# A nanobody on the helical face of a DUF2470 domain

The surface this nanobody covers, on a bacterial DUF2470 domain-containing protein, is built mainly from helices. Methionine, leucine and isoleucine side chains form a nonpolar patch, bordered by histidines, aspartates and arginines. The structures and binding effects described here all come from computation, not experiment.

Target sequence: MADPLTSAVSDRICRHMNEDHADAVLVYAKVYGGATEATAATLTGITPAAMVLDVVEATGSRSLQVSFDHELQDSEDAHQTLIAMLRSARASKA

Starting nanobody: DVQLQESGGGLVQAGGSLRLSCAASGSIDRFFSMGWWRQAPGKEREFVARILLSGSTKLADSVKGRFTISIDSAENTLALQMNRLKPEDTAVYYCFAEDWGKYWGQGTQVTVSS

The predicted pose of the binder on its target:
Amino acid sequence: MADPLTSAVSDRICRHMNEDHADAVLVYAKVYGGATEATAATLTGITPAAMVLDVVEATGSRSLQVSFDHELQDSEDAHQTLIAMLRSARASKA
Amino acid sequence: DVQLQESGGGLVQAGGSLRLSCAASGSIDRFFSMGWWRQAPGKEREFVARILLSGSTKLADSVKGRFTISIDSAENTLALQMNRLKPEDTAVYYCFAEDWGKYWGQGTQVTVSS
């Protein structure tokens, strides 16, 4: 079932990703966020336009934002987009 | 509904090799990750290897340099190449996949004789 992207839905997605897919969160930070030297990352929020991450680097922690390539319509779109970004990261090593 | 089916287990002498495969009922591109866990008699299930859809991999320290995990998108399969097998690698090996849920295979027995 698709839900609007409220703050409660954002928190649920973030919790799931951080608990179960922390290695994927690090990929988003390194590949899309440019934090190539990060050793850990935490997803702190999702809006229709972007995800917000806290990253850990040798110099300390910092926040960064990664824009989506479209405005997320609902929770199902967010679910599919997060998986698709991993798929694209394989193709784009940038 | 996701179904995972392992194959390739068996009996092998120490120093030998085996290749495990895991077939998924749907496209494996739907998952954040796939991987392998194993359980030896009297022990808890332990992590062996994980591959993200991005291609990034992680292996348990006990298998680094000996095991390789890969995805073959054309065959729609996950593979685990196990080289230089040791008796302590004896276990039931489970295929594991995650999207927004978690899915386990039924397991395949690997037995390494000394």

Numbering runs sequentially along each chain, without an antibody numbering scheme. At the outset, binder Phe32 in CDR1 and Trp100 in CDR3 lie against the nonpolar patch, while CDR2 reaches from target Asp23 to Arg90. Salt bridges join binder Asp29, Arg50 and Lys102 to target Arg90, Asp23 and Asp20, respectively. Each round mutates the incumbent, the best binder so far, and is judged against it.

## Round 1: Arg30Met, Leu52Arg and Leu53Asn

Arg30 in CDR1 grazes target Ile83. In CDR2, Leu52 rests against target Asp23 and Ala24, while Leu53 lies on Leu86 and Arg87 and hydrogen-bonds through its backbone to Arg90. The triple mutant is predicted to bind far worse, and no reliable pose emerges. Making both leucines polar may sacrifice nonpolar contact, but the mutations cannot be judged separately.

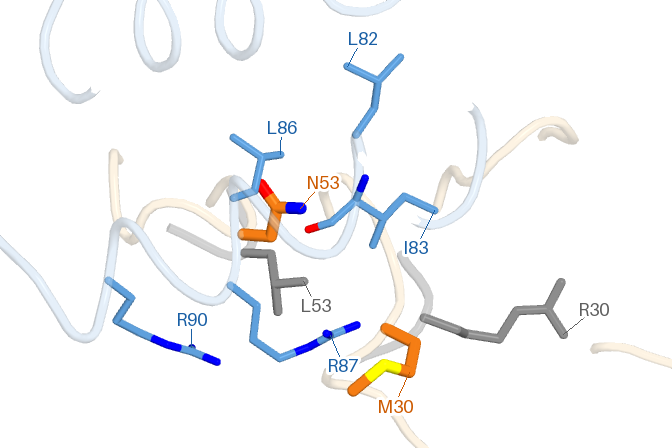
Leu53Asn and Arg30Met, overlaid on the earlier pose near target Ile83, Leu86, Arg87 and Arg90, with old side chains gray, new ones orange and target residues blue. In every panel, a dashed line is a polar contact in that particular model; the discussion ignores those that don't recur across predictions.

## Round 2: Phe32Ile

Phe32 in CDR1 sits among target Met17, His21, Leu82, Ile83 and Leu86. With isoleucine there, predicted binding is improved, and the variant becomes the incumbent. Ile32 keeps His21, Ile83 and Leu86. Binder Leu53 gains contact with target Ile83, while Trp100 loses its hydrogen bond to the backbone of target His79. The smaller side chain may let its neighbours settle more comfortably, despite touching less of the target itself.

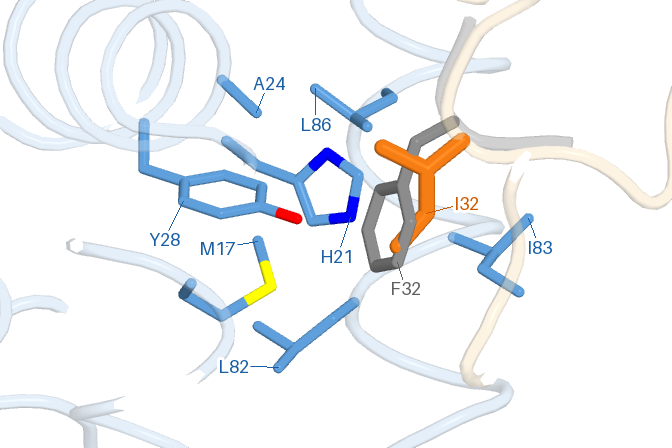
Phe32Ile among target Met17, His21, Leu82, Ile83 and Leu86.

## Round 3: Arg30Lys, Ser54Gly and Trp100Ile

Arg30 only brushes target Ile83, Ser54 in CDR2 touches Val27 and Leu86, and Trp100 in CDR3 spreads over Ile13, His16, Met17, His79 and Leu82. This combination ranks far lower, and its placement on the target is uncertain. Losing the aromatic ring or the serine side chain could each be costly, and this round cannot distinguish them.

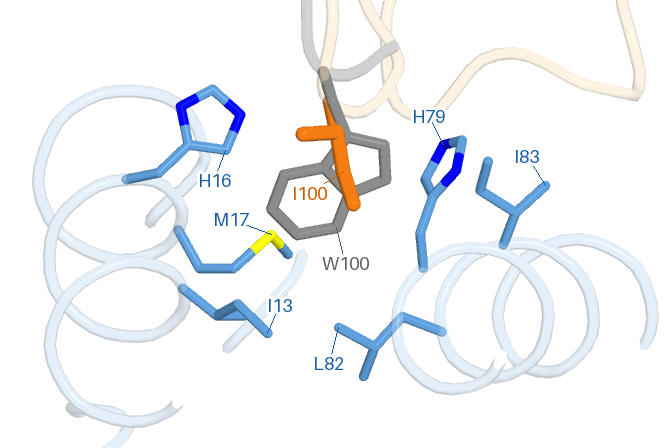
Trp100Ile beside target Ile13, His16, Met17, His79 and Leu82.

## Round 4: Arg50Leu, Leu52Ile and Gly55Ser

Within CDR2, Arg50 forms a salt bridge with target Asp23 and hydrogen-bonds to His21 and the backbone of Asp20. Leu52 meets target Asp23 and Ala24, and Gly55 skims Arg90. Predicted binding is sharply reduced, with no dependable model of the complex. Leucine cannot reproduce the polar bonds of arginine, a plausible cause, although the other mutations may contribute.

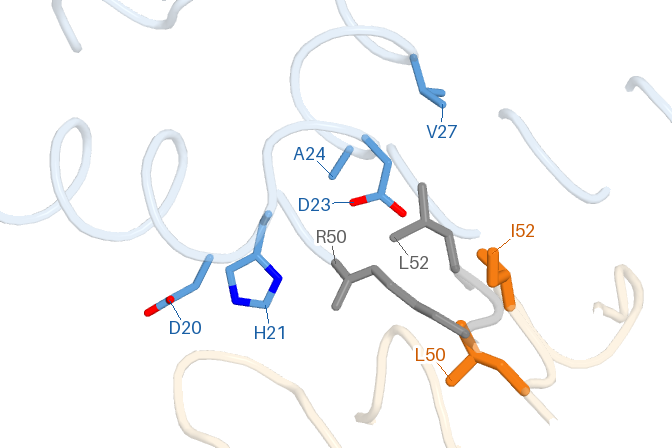
Leu52Ile and Arg50Leu near target Asp20, His21, Asp23 and Ala24.

## Round 5: Trp100Phe

The indole of Trp100 covers target Ile13, His16, Met17, His79 and Leu82. The phenylalanine variant outperforms the incumbent in silico and replaces it, carrying Ile32 along. Phe100 retains His16, Met17 and His79, and the backbone of binder Asp99 gains a hydrogen bond to target His21. A smaller ring probably preserves the useful aromatic packing while letting CDR3 sit better.

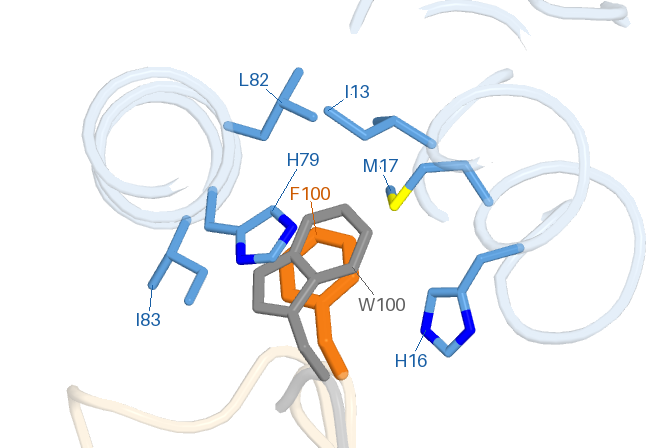
Trp100Phe against target Ile13, His16, Met17, His79 and Leu82.

## Round 6: Asp99Asn

Asp99 in CDR3 hydrogen-bonds through its backbone to target His16 and His21. Predicted binding is essentially unchanged by asparagine, so the incumbent stays. The same bonds persist, as expected of main-chain contacts beside a similarly sized side chain. The negative charge appears dispensable.

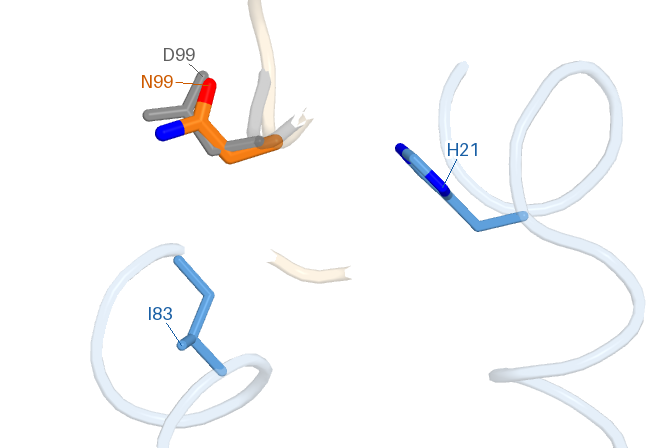
Asp99Asn with target His21 and Ile83.

## Round 7: Asp99Phe

Asp99, with its backbone bonds to target His16 and His21, now gives way to an aromatic residue. The variant is predicted to bind much worse and cannot be placed with confidence. Since asparagine is tolerated, charge loss is an unlikely explanation. The bulky ring may instead disturb the loop shape that presents the backbone.

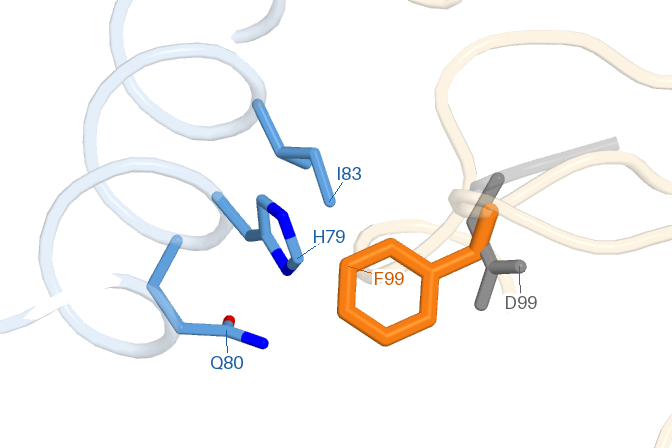
Asp99Phe near target His79, Gln80 and Ile83.

## Round 8: Phe100Lys

Phe100 nestles against target His16, Met17 and His79. With lysine, predicted binding is far weaker. Lys100 still touches His79 and forms a salt bridge with target Glu76, but it leaves His16 and Met17, and binder Asp99 loses its backbone bond to target His21. The new ion pair apparently cannot repay the lost ring packing and hydrogen bond.

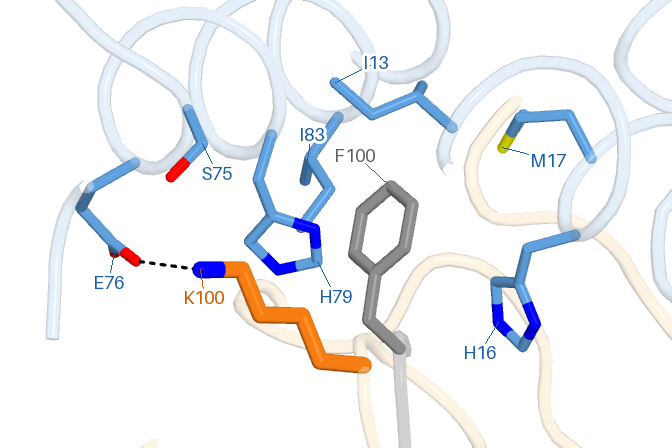
Phe100Lys with target His16, Met17, Glu76 and His79.

## Round 9: Leu53Tyr

Leu53 in CDR2 lies along target Ile83, Leu86 and Arg87. Tyrosine ranks much lower, and the prediction yields no trustworthy pose. Its long, rigid ring and polar hydroxyl may be a poor match for a helical surface that accommodates leucine.

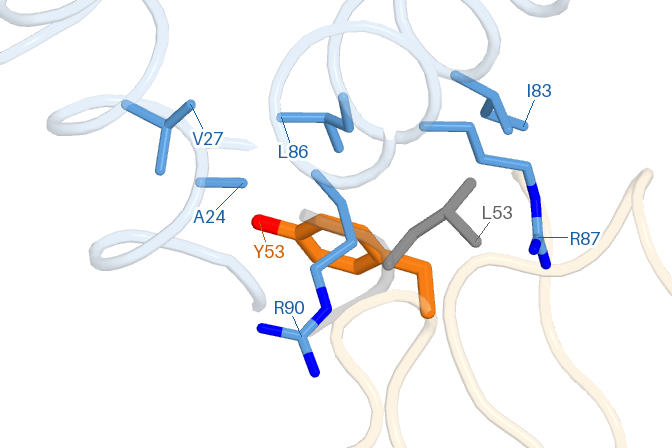
Leu53Tyr beside target Ile83, Leu86, Arg87 and Arg90.

## Round 10: Ser54Gly

Ser54 contacts target Val27 and Leu86. Glycine, here introduced alone, underperforms heavily in silico and leaves the docking unresolved. It may both remove a small, close contact and loosen the CDR2 turn. This mutation could account for the result of round 3, which therefore says little about isoleucine at position 100.

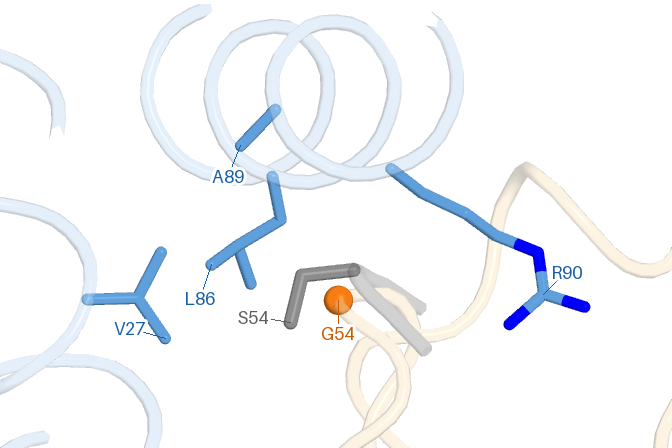
Ser54Gly near target Val27 and Leu86.

## Round 11: Asp29Gln

Asp29 in CDR1 forms a salt bridge with target Arg90, leans on Arg87 and hydrogen-bonds to it through its backbone. Predicted binding is greatly reduced with glutamine, and no convincing arrangement of the chains is found. A longer, neutral amide probably cannot replace a carboxylate beside these arginines.

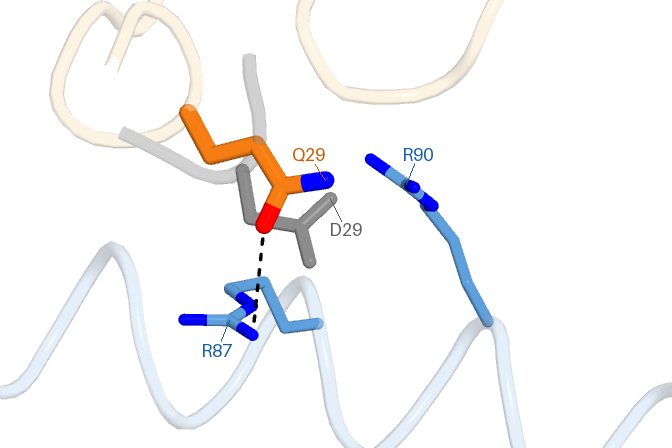
Asp29Gln facing target Arg87 and Arg90.

## Round 12: Arg50Asp

Arg50 pairs with target Asp23 and hydrogen-bonds to His21. The charge-reversed variant is predicted to bind far worse, without a settled pose. Aspartate removes the salt bridge and brings negative charge toward target Asp20 and Asp23, so lost attraction and added repulsion may both contribute.

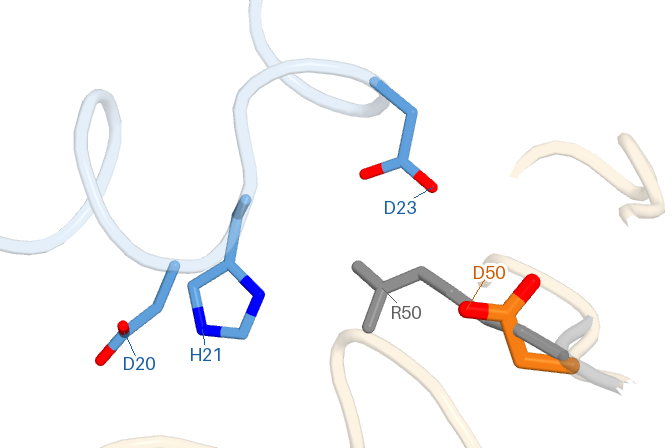
Arg50Asp, overlaid on the earlier pose, with target Asp20, His21 and Asp23.

## Round 13: Asp29Tyr, Arg30Phe and Ser54Phe

Asp29 engages target Arg87 and Arg90, Arg30 lightly touches Ile83 and Arg87, and Ser54 meets Val27 and Leu86. The variant with these aromatic residues ranks far below the incumbent and has no reliable binding geometry. Removing the carboxylate may be enough, as round 11 suggests, though the added bulk could also interfere.

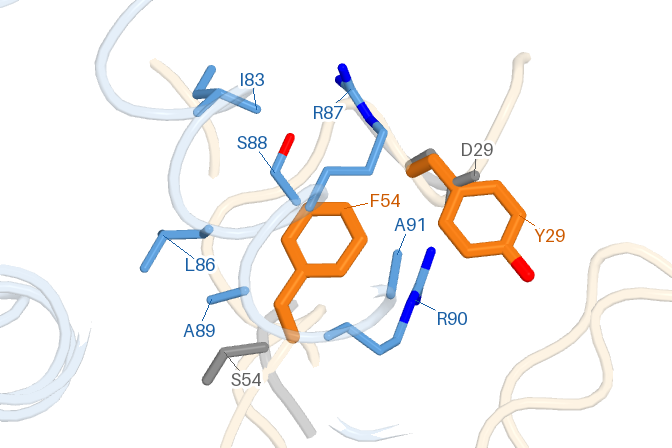
Ser54Phe and Asp29Tyr, overlaid on the earlier pose, near target Leu86, Arg87 and Arg90.

## Round 14: Arg30Lys, Leu52Ile and Ser54Leu

Arg30 sits at the fringe of target Ile83 and Arg87, Leu52 against Asp23 and Ala24, and Ser54 against Val27 and Leu86. Predicted binding is much weaker, and the pose is again in doubt. Leucine at position 54 is the least conservative mutation and may crowd the site, but its effect is not isolated.

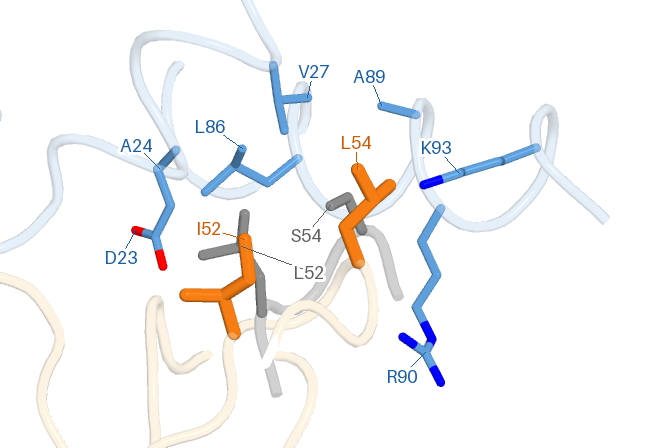
Ser54Leu and Leu52Ile beside target Asp23, Ala24, Val27 and Leu86.

## Round 15: Phe100Ser

The ring of Phe100 contacts target His16, Met17 and His79. Serine underperforms by a wide margin in silico, giving no credible complex. It is probably too small and polar to cover this patch. Although phenylalanine ranks above tryptophan, the benefit seems to depend on keeping a substantial nonpolar face.

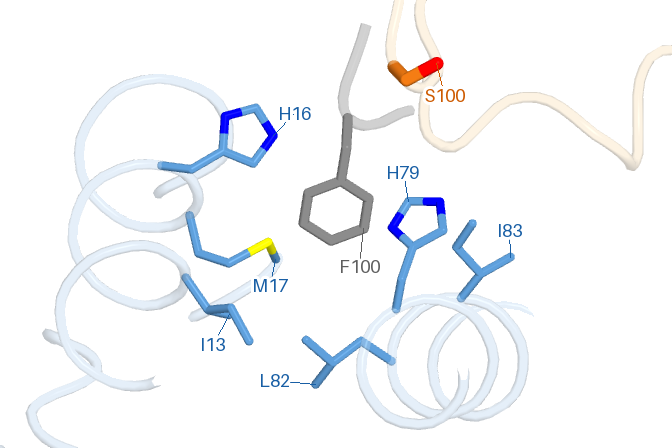
Phe100Ser near target His16, Met17 and His79.

## Round 16: Ser56Gly, Thr57Ile and Glu98Ser

In CDR2, Ser56 grazes target Val27 and Thr57 has no persistent partner. Glu98 in CDR3 rests on target His21, close to the like charge of Asp20. The variant is predicted to bind better and becomes the incumbent with all three mutations.

Ser98 hydrogen-bonds to target His21, and binder Phe100 gains contact with target Ile83. Neither Gly56 nor Ile57 makes lasting contact. Exchanging charge repulsion for a hydrogen bond is an attractive explanation, but Glu98Ser is not tested alone, and the CDR2 mutations could act through loop shape.

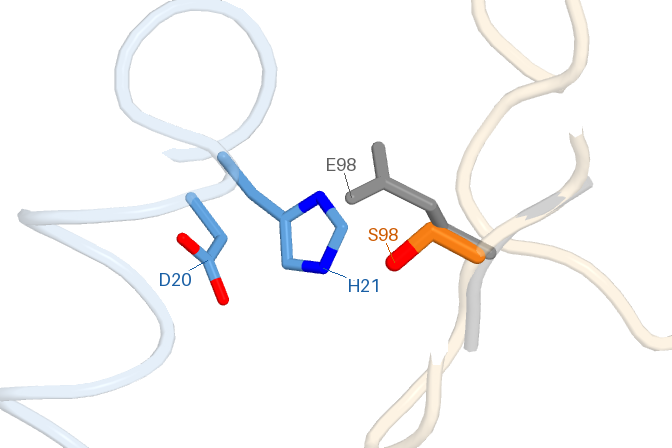
Glu98Ser with target Asp20 and His21.

## Round 17: Arg50Ile, Leu52Asn and Ser54Asn

Arg50 bonds to target Asp20, His21 and Asp23, Leu52 touches Asp23 and Ala24, and Ser54 touches Val27 and Leu86. Together the mutations leave predicted binding far weaker. Ile50 has no stable partner, Asn52 hydrogen-bonds to Asp23, and Asn54 keeps Val27 but loses Leu86. The new bond seemingly cannot offset the loss of the arginine's network and some packing, though the share of each is unknown.

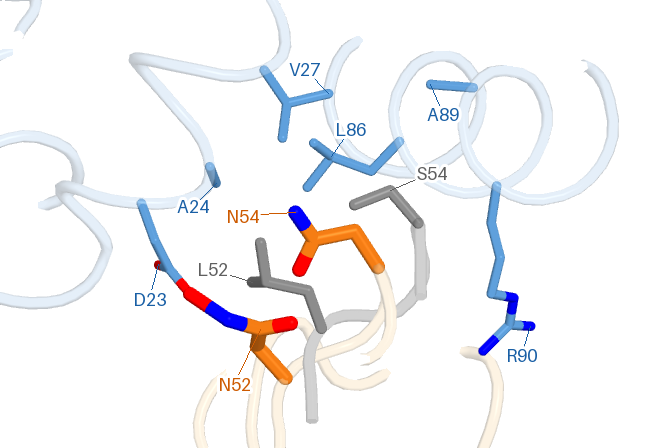
Ser54Asn and Leu52Asn near target Asp23, Ala24, Val27 and Leu86.

## Round 18: Ser33Thr

Ser33 in CDR1 makes only glancing contact with target His21. The threonine variant ranks about level with the incumbent, which is retained. Thr33 hydrogen-bonds to His21, but binder Arg50 loses its bonds to that histidine and to the backbone of target Asp20. The gain and the losses may roughly cancel.

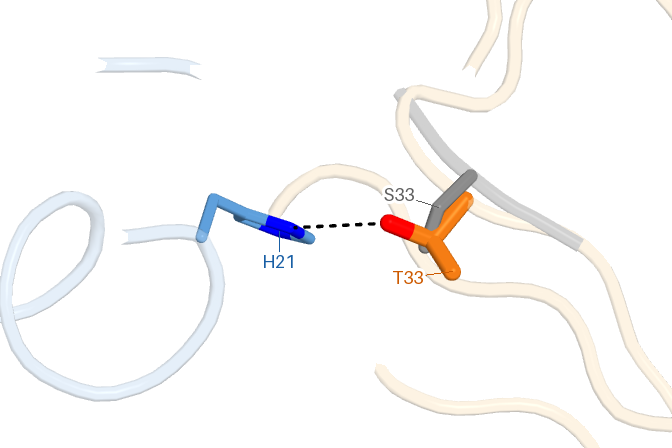
Ser33Thr beside target His21.

## The resulting design

The best design is the incumbent from round 16, carrying Phe32Ile, Ser56Gly, Thr57Ile, Glu98Ser and Trp100Phe. It is predicted to bind far better than the starting nanobody, and its interface is modelled with confidence.

Final nanobody: DVQLQESGGGLVQAGGSLRLSCAASGSIDRFISMGWWRQAPGKEREFVARILLSGGIKLADSVKGRFTISIDSAENTLALQMNRLKPEDTAVYYCFASDFGKYWGQGTQVTVSS

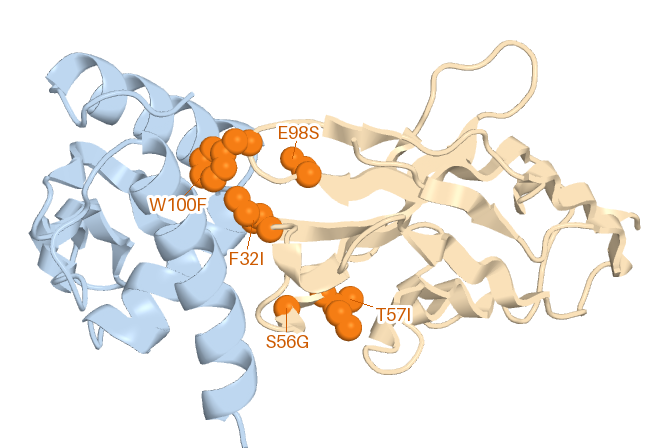
The whole final complex, with the target pale blue, the binder pale orange and side chains that differ from the start as orange spheres.

## What this target wants from a binder

The predictions favor nonpolar side chains of moderate size at the centre. Binder Ile32 meets target Met17, His21, Ile83 and Leu86, and Leu53 lies along Ile83, Leu86 and Arg87. Position 100 appears to need an aromatic ring against target His16, Met17 and His79, preferably phenylalanine. Small Ser54 suits target Val27 and Leu86. Leu52 covers target Asp23 and Ala24, although it is never varied alone.

Around the rim, the predictions favor complementary charges: binder Asp29 opposite target Arg90, Arg50 opposite Asp23, and the untested Lys102 opposite Asp20. Near target His21 they favor compact polar residues, with aspartate or asparagine at binder position 99 and, less certainly, serine at 98.

They disfavor removing the charges at binder positions 29 and 50, placing aromatic bulk at 53 or 99, using glycine at 54, and trading the ring at 100 for lysine or serine. A new hydrogen bond or salt bridge brings no predicted gain in the rounds where it comes at the cost of established bonds to the target.